# Side-chain replacements in a minibinder against 4-hydroxy-4-methyl-2-oxoglutarate aldolase

Target, a bacterial 4-hydroxy-4-methyl-2-oxoglutarate aldolase: MTDEATADVCDRLEGTARTCTAQLRLYGGRVRFGGVIDTVRCREDNVLVRTALSRPGQGRVLVVDGAGSLRTALLGDALALLARDNGWSGVIVHGAVRDVARLRELDFGMAALGSNPHRSGKAGTGTAGEPVSFGEVVFTPGDTVHVDEDGVVLVPRGAD

Starting minibinder, 90 residues: SLKDGEVRISVIFYILEDYEGKLFLFVILEILYKYDGQEKRRLIVFARIPKDEVDESYLDKSINVTVTVLGKEYPVTVPLSELLEWVKNN

Predicted complex (target, then binder):
């Protein structure tokens, strides 16, 4: 279900699939991934990102709206490894990551706007489990995403 | 797995170091519920407590709060009384 190429998903689900216009890069070693999503919204604070990824992933993708900030990384190699080991398929970050060389070696899906070596704060702000919007798409928990080198495709729950 | 209408609320403790090396305990409420046939999850940061402020004064601190899920209210006991033991083991 989630290993289908994004272009094929768009062709198959014409009129219902939505494409994210944010120009994300793939940082993980798994260059095609997908799953049912969960969400976090935060700004330069990764407490909720870590909390979500520390729980069972069940093949899901975490969509993180980091407000597009490239000032600090929301996720690095240690957290990505934890997420993979907890069964997450991958993470989409509207923001920055770090430890890029190590992320590339990890069998884990990771899409982000860019990288920054500075780690995020720990004030514990933001929300989890609410819809988030970026790239002209609304990501609602329970929807499905498909990610590859062409980009990100969202399939609303019940649309396939 | 949840059945329809079931709400499961868990209290999660964990610790993070800020950029100055100070350790903070986070008390998180994880709310699992089912909506339209799908399991959903909310996370709420209930408390952020400096580790060096956790002592025996917490032994009598269990706090009752109400969480609203899909328009219904659910009582939750937040067992801050467990923080000291948890810190010793983590």
């Amino acid at each position: 279900m989630t290993d289908e190429a994004t272009a094929d998903v768009c062709d198959r689900l014409e009129g219902t699939a939505r494409t994210c216009t944010a120009q994300l890069r793939l940082y993980g070693g798994r260059v095609r991934f997908g799953g049912v999503i969960d969400t976090v919204r935060c700004r330069e604070d990764n407490v909720l990102v870590r909390t979500a990824l520390s729980r069972p992933g069940q093949g899901r993708v975490l969509v993180v709206d980091g407000a597009g900030s490239l000032r600090t990384a929301l996720l690095g190699d240690a957290l990505a490894l934890l997420a993979r080991d907890n069964g997450w398929s991958g993470v989409i970050v509207h923001g920055a990551v770090r430890d890029v060389a190590r992320l590339r070696e990890l069998d884990f899906g990771m899409a982000a706007l860019g990288s920054n070596p500075h780690r995020s704060g720990k004030a514990g702000t933001g929300t989890a489990g609410e819809p988030v919007s970026f790239g002209e798409v609304v990501f609602t928990p329970g929807d499905t995403v498909h990610v590859d080198e062409d980009g990100v495709v969202l399939v609303p729950r019940g649309a396939d | 797995s949840l059945k329809d209408g079931e709400v499961r609320i868990s209290v999660i403790f964990y610790i993070l170091e800020d950029y100055e090396g100070k350790l903070f305990l986070f008390v998180i409420l994880e709310i699992l519920y089912k909506y339209d046939g799908q399991e959903k999850r909310r996370l709420i940061v209930f408390a952020r407590i400096p580790k060096d402020e956790v002592d025996e004064s917490y032994l009598d601190k269990s706090i009752n709060v109400t969480v609203t899920v899909l328009g219904k209210e659910y009582p939750v006991t937040v067992p801050l009384s467990e923080l000291l033991e948890w810190v010793k083991n983590n």

The site centered on a target helix bearing V47, L48, R50, T51 and A52, with R55 in the loop that followed. Around it lay the target's R119–G124 loop, A128, D38, and a patch formed by P141, G142 and R157. The binder met this surface with three strands. The first presented I12, Y14, L16 and D18, the second F26, I28 and E30, and the third Q38, K40, R41, L43, V45 and R48.

Each trial applied one or more replacements to the running best, initially the starting design, and was compared with it. All structures and outcomes described here were computed, and none was measured in an experiment.

## The target helix, R55 and their surroundings

Trial 1 combined E30N and R48H, and predicted affinity fell sharply. Binder E30 had lain against target R55 and formed a salt bridge with it, while binder R48 had hydrogen-bonded to the backbone of target K122 and touched A123. Asparagine lacks the charge for the first interaction, and histidine may lack the reach for the second. The variant could not be placed reliably on the target, so either loss may have contributed.

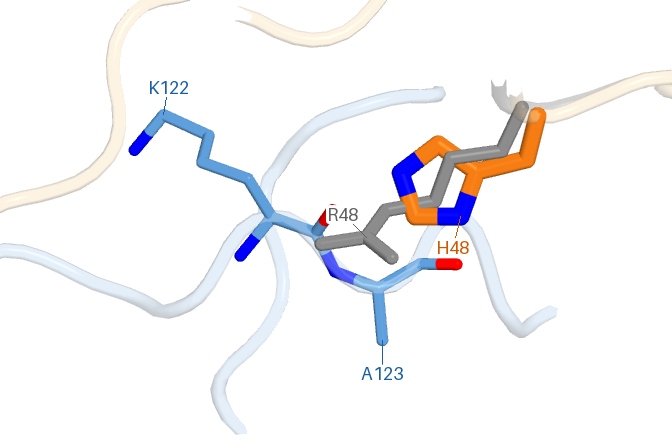
R48H near target K122 and A123, with the variant laid onto the earlier design's pose, the old side chain in gray, the new one in orange and target residues in blue. Throughout, dashed lines are the polar contacts of just the one model drawn; the discussion ignores those that don't recur across predictions.

In trial 2, Y14N with E30K brought a large fall in predicted affinity. Binder Y14 had rested on target T51, with hydrogen bonds to that residue and to the backbone of target V47. No dependable complex emerged for the variant. Asparagine would cover much less of the helix, and lysine would face target R55 with a like charge, but the trial did not separate these effects.

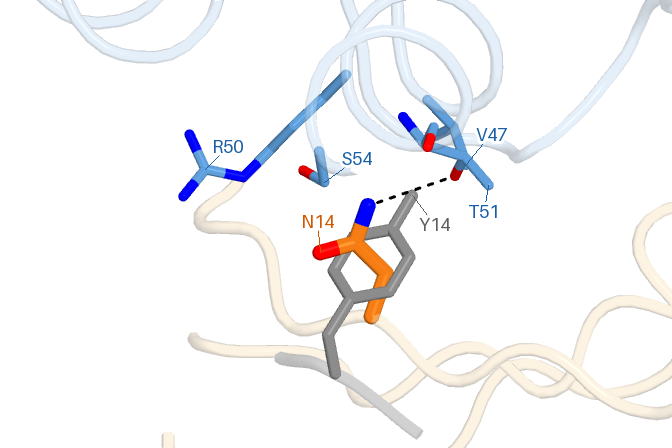
Y14N beside target V47, R50, T51 and S54.

Trial 3 paired I12Y with R41H, and predicted affinity fell. Binder I12 had leaned on target R55. Binder R41 had formed a salt bridge with target D38 and contacted A52 and W88, although it also sat near the positive charge of target R60. A shorter, mostly neutral histidine would probably forfeit the salt bridge, and tyrosine might crowd R55. The variant's binding mode was too uncertain to confirm either idea.

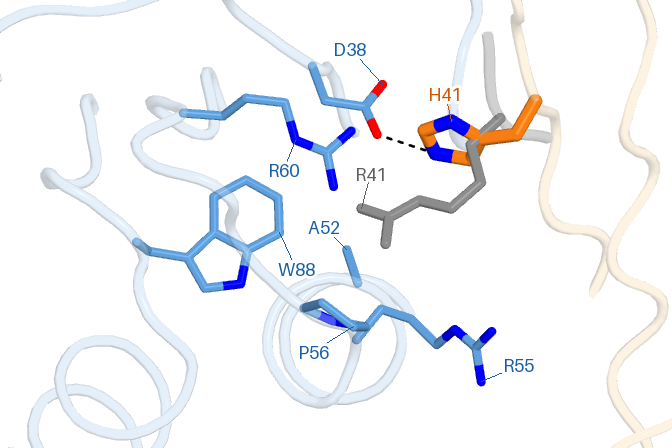
R41H among target D38, A52, R55, P56, R60 and W88.

Trial 4 made the single replacement E30D, which lowered predicted affinity steeply. Aspartate keeps the negative charge but is one methylene shorter than glutamate. Although no reliable pose was available to inspect, the result suggested that charge alone was insufficient here, and that the side chain also needed the length to lie along target R55 and reach its guanidinium group.

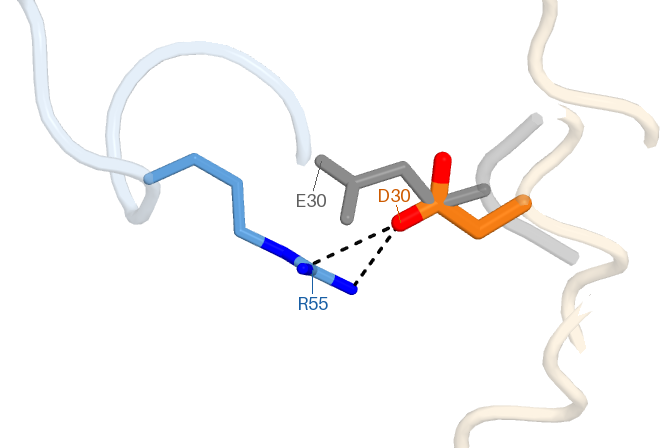
E30D opposite target R55.

With I12Q and Q38N in trial 5, predicted affinity fell far below that of the running best. The first replacement put a polar amide where isoleucine had touched target R55. The second shortened binder Q38, which had hydrogen-bonded to the backbone of target G142 and contacted R157. Lost nonpolar contact and lost reach were both plausible causes, as the position of the variant on the target remained unresolved.

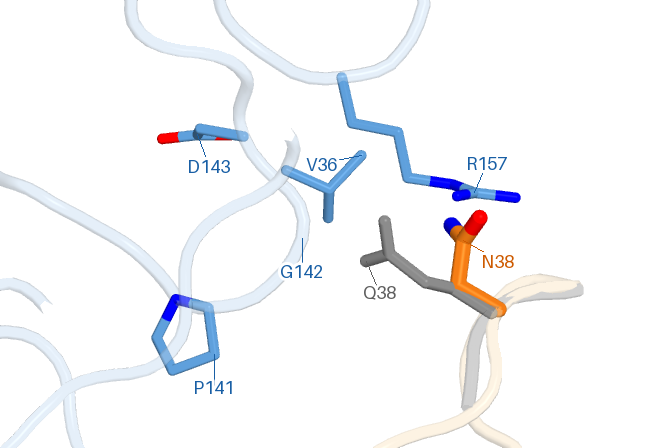
Q38N near target V36, P141, G142, D143 and R157, with the variant laid onto the earlier design's pose.

Trial 6 introduced G37Y, L43V and V45S, and the fall in predicted affinity was large. On the binder's third strand, L43 had covered target T51, A52 and A128, and V45 had met target L48 and G124. Binder G37, in a loop, had only grazed target R157. The smaller side chains probably thinned the hydrophobic contact with the helix, and removing glycine may have strained the loop, though no trustworthy pose showed this.

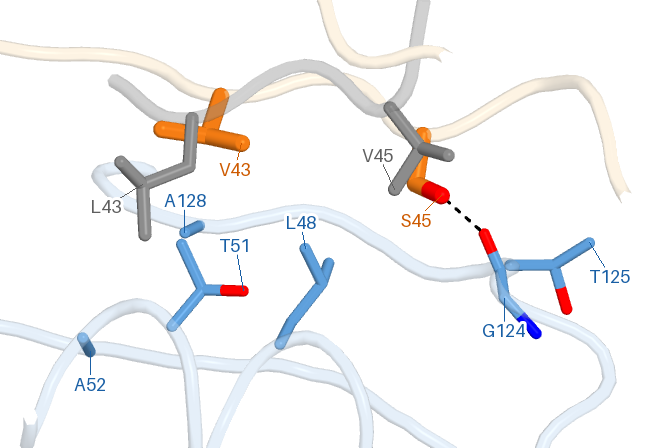
L43V and V45S facing target L48, T51, A52, G124, T125 and A128.

## The target's R119–K122 loop, the P141 patch and the helix between them

Trial 7 carried E17D and K22D, and predicted affinity dropped sharply. Binder E17 had made only marginal contact with target R119 and K122, and binder K22 had no consistent partner on the target. The variant gave no well-defined complex, and the earlier contacts did not explain so large a loss. The starting design remained the running best.

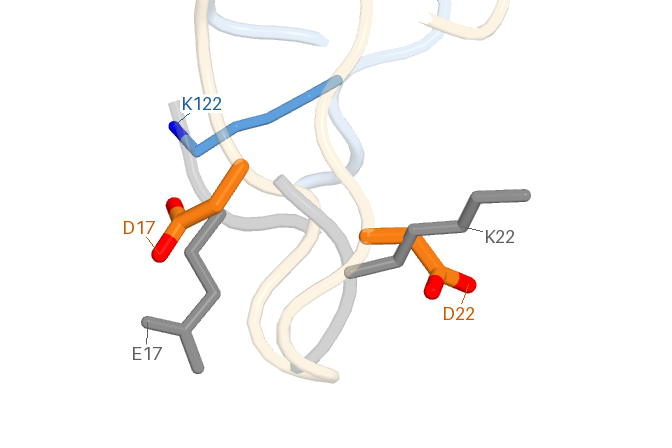
E17D and K22D, shown with target K122.

In trial 8, K40F alone produced a large rise in predicted affinity. The lysine, on the binder's third strand, had touched target P141 and hydrogen-bonded to its backbone. Phenylalanine gave up that bond and spread across target P141, G142 and R157. An aromatic ring suits the nonpolar face of proline, and removing a positive charge near R157 may also have helped.

Contacts shifted elsewhere too. Binder Y14 traded its hydrogen bonds with target V47 and T51 for one with S54, binder Y19 settled against target R119, and the backbone of binder Y35 bonded to target R157. Binder Q38 lost its bond to target G142. K40F was carried forward in the new running best.

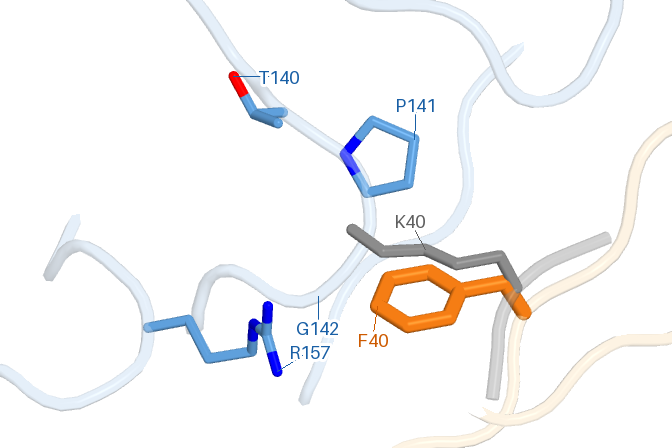
K40F beside target T140, P141, G142 and R157.

Trial 9 applied Y14T, E17D and L43I, and predicted affinity fell steeply. Binder Y14 had contacted target T51 and S54, while binder E17 had only brushed target K122. Binder L43 had lain over target T51, A52 and A128, pairing its backbone with that of A128. The β-branched threonine and isoleucine may have fitted the helix poorly, but the variant could not be positioned with confidence, and no single replacement could be blamed.

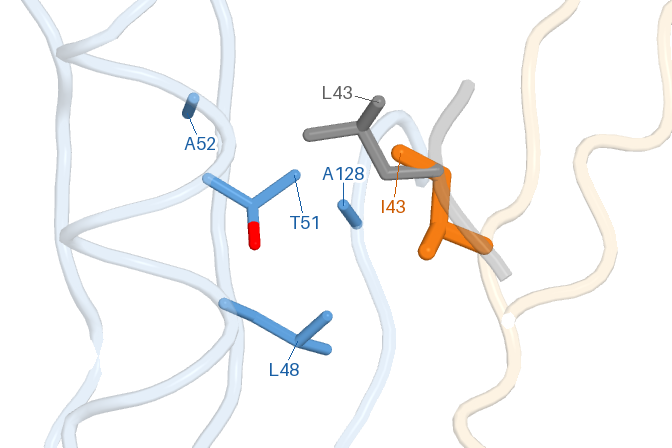
L43I facing target L48, T51, A52 and A128.

F26Y, the only replacement in trial 10, caused a large fall in predicted affinity. The ring on the binder's second strand still contacted target V47 and K122, and the tyrosine added a hydrogen bond to the K122 backbone. Elsewhere, binder Y35 lost its backbone bond to target R157, and binder R41 lost contact with target R55. The hydroxyl may have been costly to desolvate or may have nudged the binder out of position. In either case, an extra hydrogen bond did not ensure a better design.

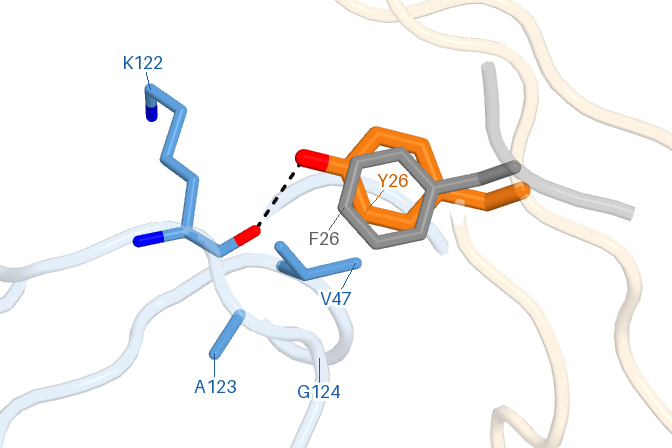
F26Y beside target V47, K122, A123 and G124.

Trial 11 joined Y14M to Y19Q, and predicted affinity rose. Methionine kept the contact with target T51 without the hydrogen bond to S54. In the binder loop, where Y19 had rested on target R119, glutamine bonded to the R119 backbone and lay along S120 and G121. Binder E17 gained a salt bridge and a backbone hydrogen bond with R119, and binder Q38 gained contact with target G142. Closer polar pairing with the target loop was a plausible cause, although neither replacement was tested alone. Both entered the running best.

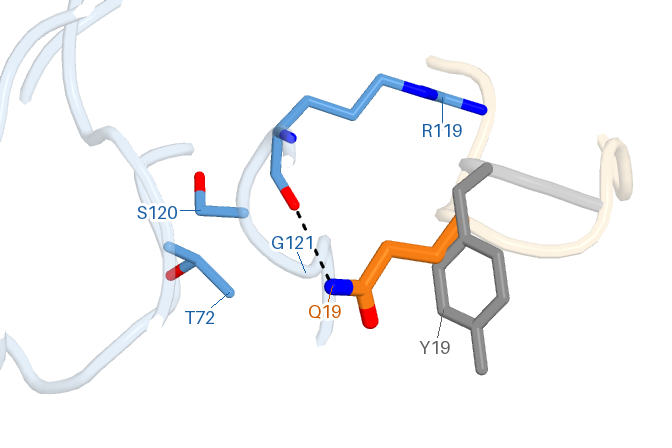
Y19Q near target T72, R119, S120 and G121.

## The edge at target R157 and the central contacts

Trial 12 tested Y35D, and predicted affinity was essentially unchanged. This position on the binder's second strand bonded to target R157 through its backbone, which aspartate did equally. Binder F40 also picked up contact with R157, an interaction that came and went between models. The side chain at position 35 appeared to matter little, and the replacement was not kept.

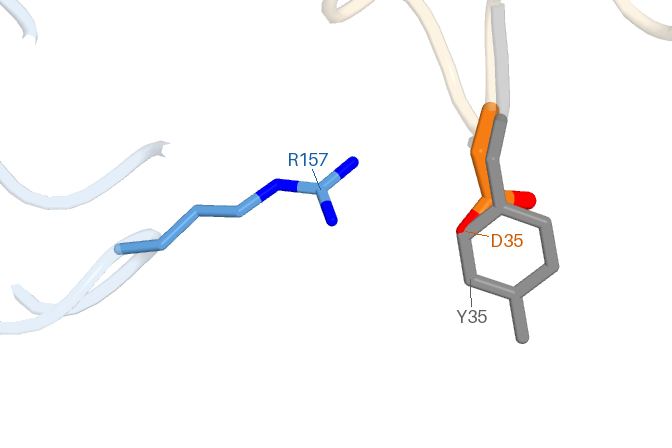
Y35D near target R157.

In trial 13, G21A, E30Y and L43V together sent predicted affinity sharply down. Binder position 21 remained at the fringe of target R119. Tyrosine at position 30 still lay against target R55 but formed no salt bridge. Valine at position 43 touched only target A128, losing T51, A52 and the backbone pairing. Binder F40 also left target P141, and binder R41 lost a bond to the backbone of target P56. New contacts from binder E17 and Q38 evidently did not compensate. The result agreed with earlier losses involving positions 30 and 43, without isolating either.

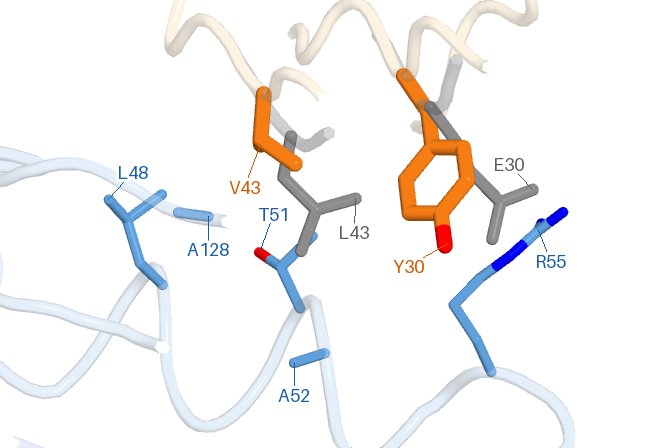
L43V and E30Y with target L48, T51, A52, R55 and A128.

Trial 14 comprised E17Q, E30Q and E39D, and predicted affinity declined. Binder Q17 kept the backbone bond to target R119 but not the salt bridge, and binder Q30 scarcely reached target R55. Binder position 39 lost its faint contact with target Q58 and R60. Neutralizing the partners of the two arginines was the likeliest cause, and a restored bond from binder Q38 to the backbone of target G142 did not offset the loss.

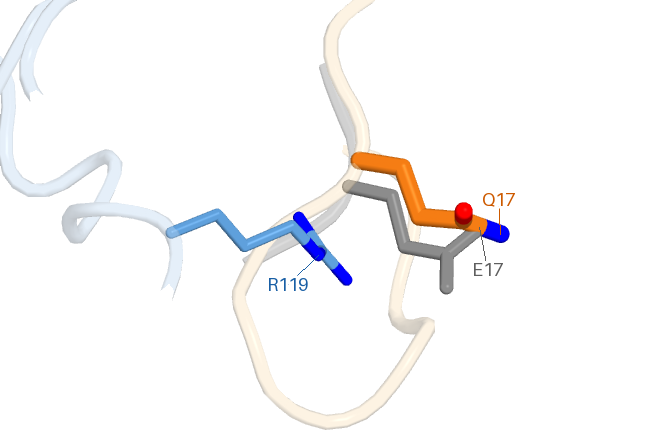
E17Q opposite target R119.

With Y35E in trial 15, predicted affinity held about level. The backbone bond to target R157 gave way to a glancing contact, which suggested that this bond contributed little. The running best stayed as it was.

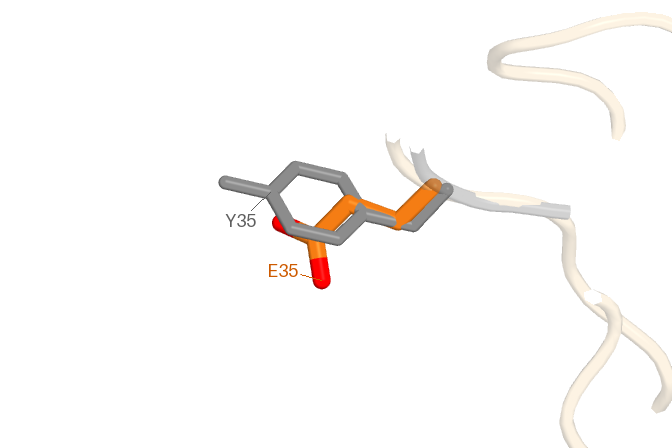
Y35E, with no target residue close enough to be drawn.

Trial 16 combined L25A, Y35D and F46L, giving a rise in predicted affinity. Binder positions 25 and 46, on the second and third strands, had no steady contact with the target before or after. Binder D35 kept the backbone bond to target R157, and binder F40 gained contact with that arginine, just as in trial 12, where Y35D alone had been neutral. The contacts therefore did not explain the gain, which may have involved packing within the binder. All three replacements were carried forward.

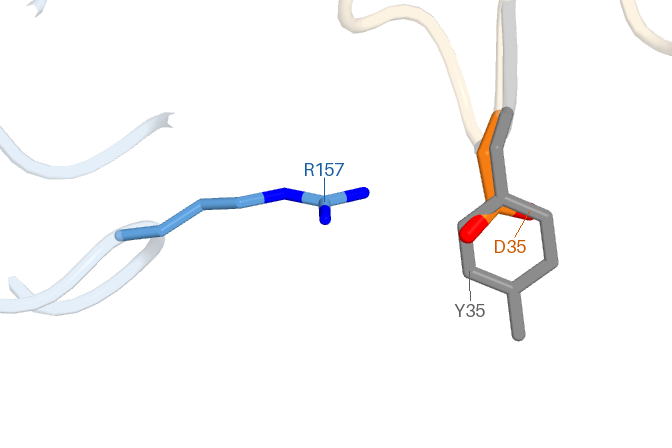
Y35D beside target R157.

In trial 17, F26H and L43M lowered predicted affinity. Histidine retained the contact with target V47 but lost K122, whereas methionine preserved leucine's contacts with target T51, A52 and A128, including the backbone pairing. Binder R41 also lost contact with target R55. These changes pointed more toward the smaller, polar ring at position 26, although a cost from the flexible methionine could not be excluded.

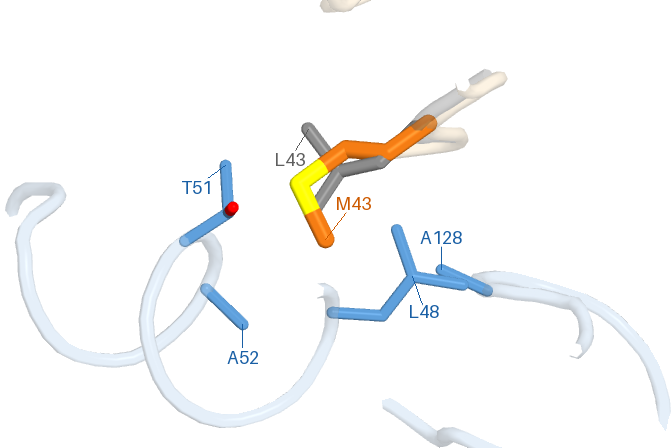
L43M facing target L48, T51, A52 and A128.

Trial 18 made the replacement Q38T, with no appreciable change in predicted affinity. The binder's glutamine had lain against target G142 and R157. Threonine left G142 but stayed on R157 and hydrogen-bonded to it, apparently an even exchange. The replacement was not adopted.

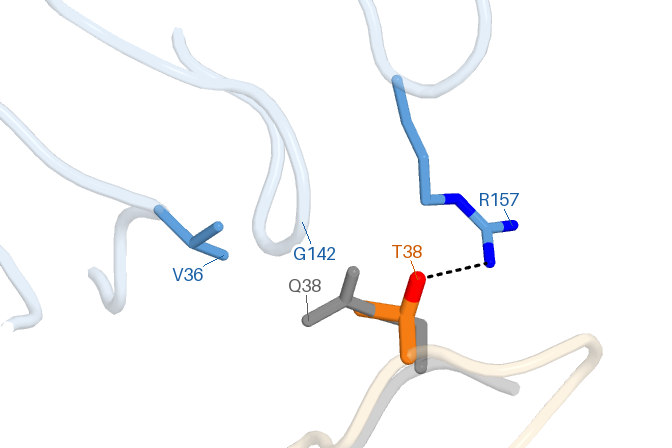
Q38T near target V36, G142 and R157.

## The interface as a whole

The best design overall came from trial 16. It differed from the start by Y14M, Y19Q, L25A, Y35D, K40F and F46L, its predicted affinity was far higher, and its interface was modelled with confidence.

Final sequence: SLKDGEVRISVIFMILEDQEGKLFAFVILEILYKDDGQEFRRLIVLARIPKDEVDESYLDKSINVTVTVLGKEYPVTVPLSELLEWVKNN

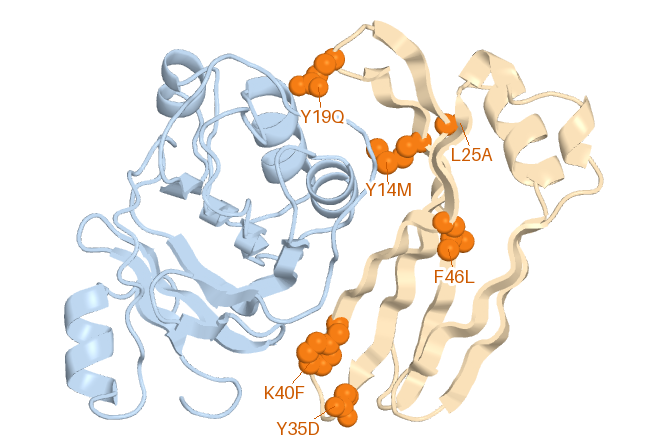
The whole final complex, with the target in pale blue, the binder in pale orange and the side chains that differ from the start as orange spheres.

The predictions favored a nonpolar binder surface over the target helix, built from M14, L16, F26, I28, L43 and V45. Phenylalanine was preferred to tyrosine at position 26, and a variant with histidine there also fared worse. Large side chains at position 14 and leucine at 43 were present in every running best. Short polar residues at 14 or 45 and β-branched residues at 43 appeared only in much poorer variants, though always alongside other replacements. The clearest gain from a single replacement came from an aromatic ring in place of lysine at binder position 40, against target P141 and R157.

Around this surface, the predictions favored charged partners with enough reach. The firmest case was glutamate at binder position 30 against target R55, where even aspartate was heavily penalized. Combined replacements gave less direct support to binder I12 against target R55, binder R41 against target D38, binder R48 against the backbone of target K122, and binder E17 and Q19 along the target's R119 loop. Binder position 35 accepted tyrosine or either acid, and position 38 accepted threonine. The changes the predictions argued against were shortening or neutralizing the salt-bridge partners, thinning the hydrophobic cover of the helix, and adding polarity to the ring at binder position 26.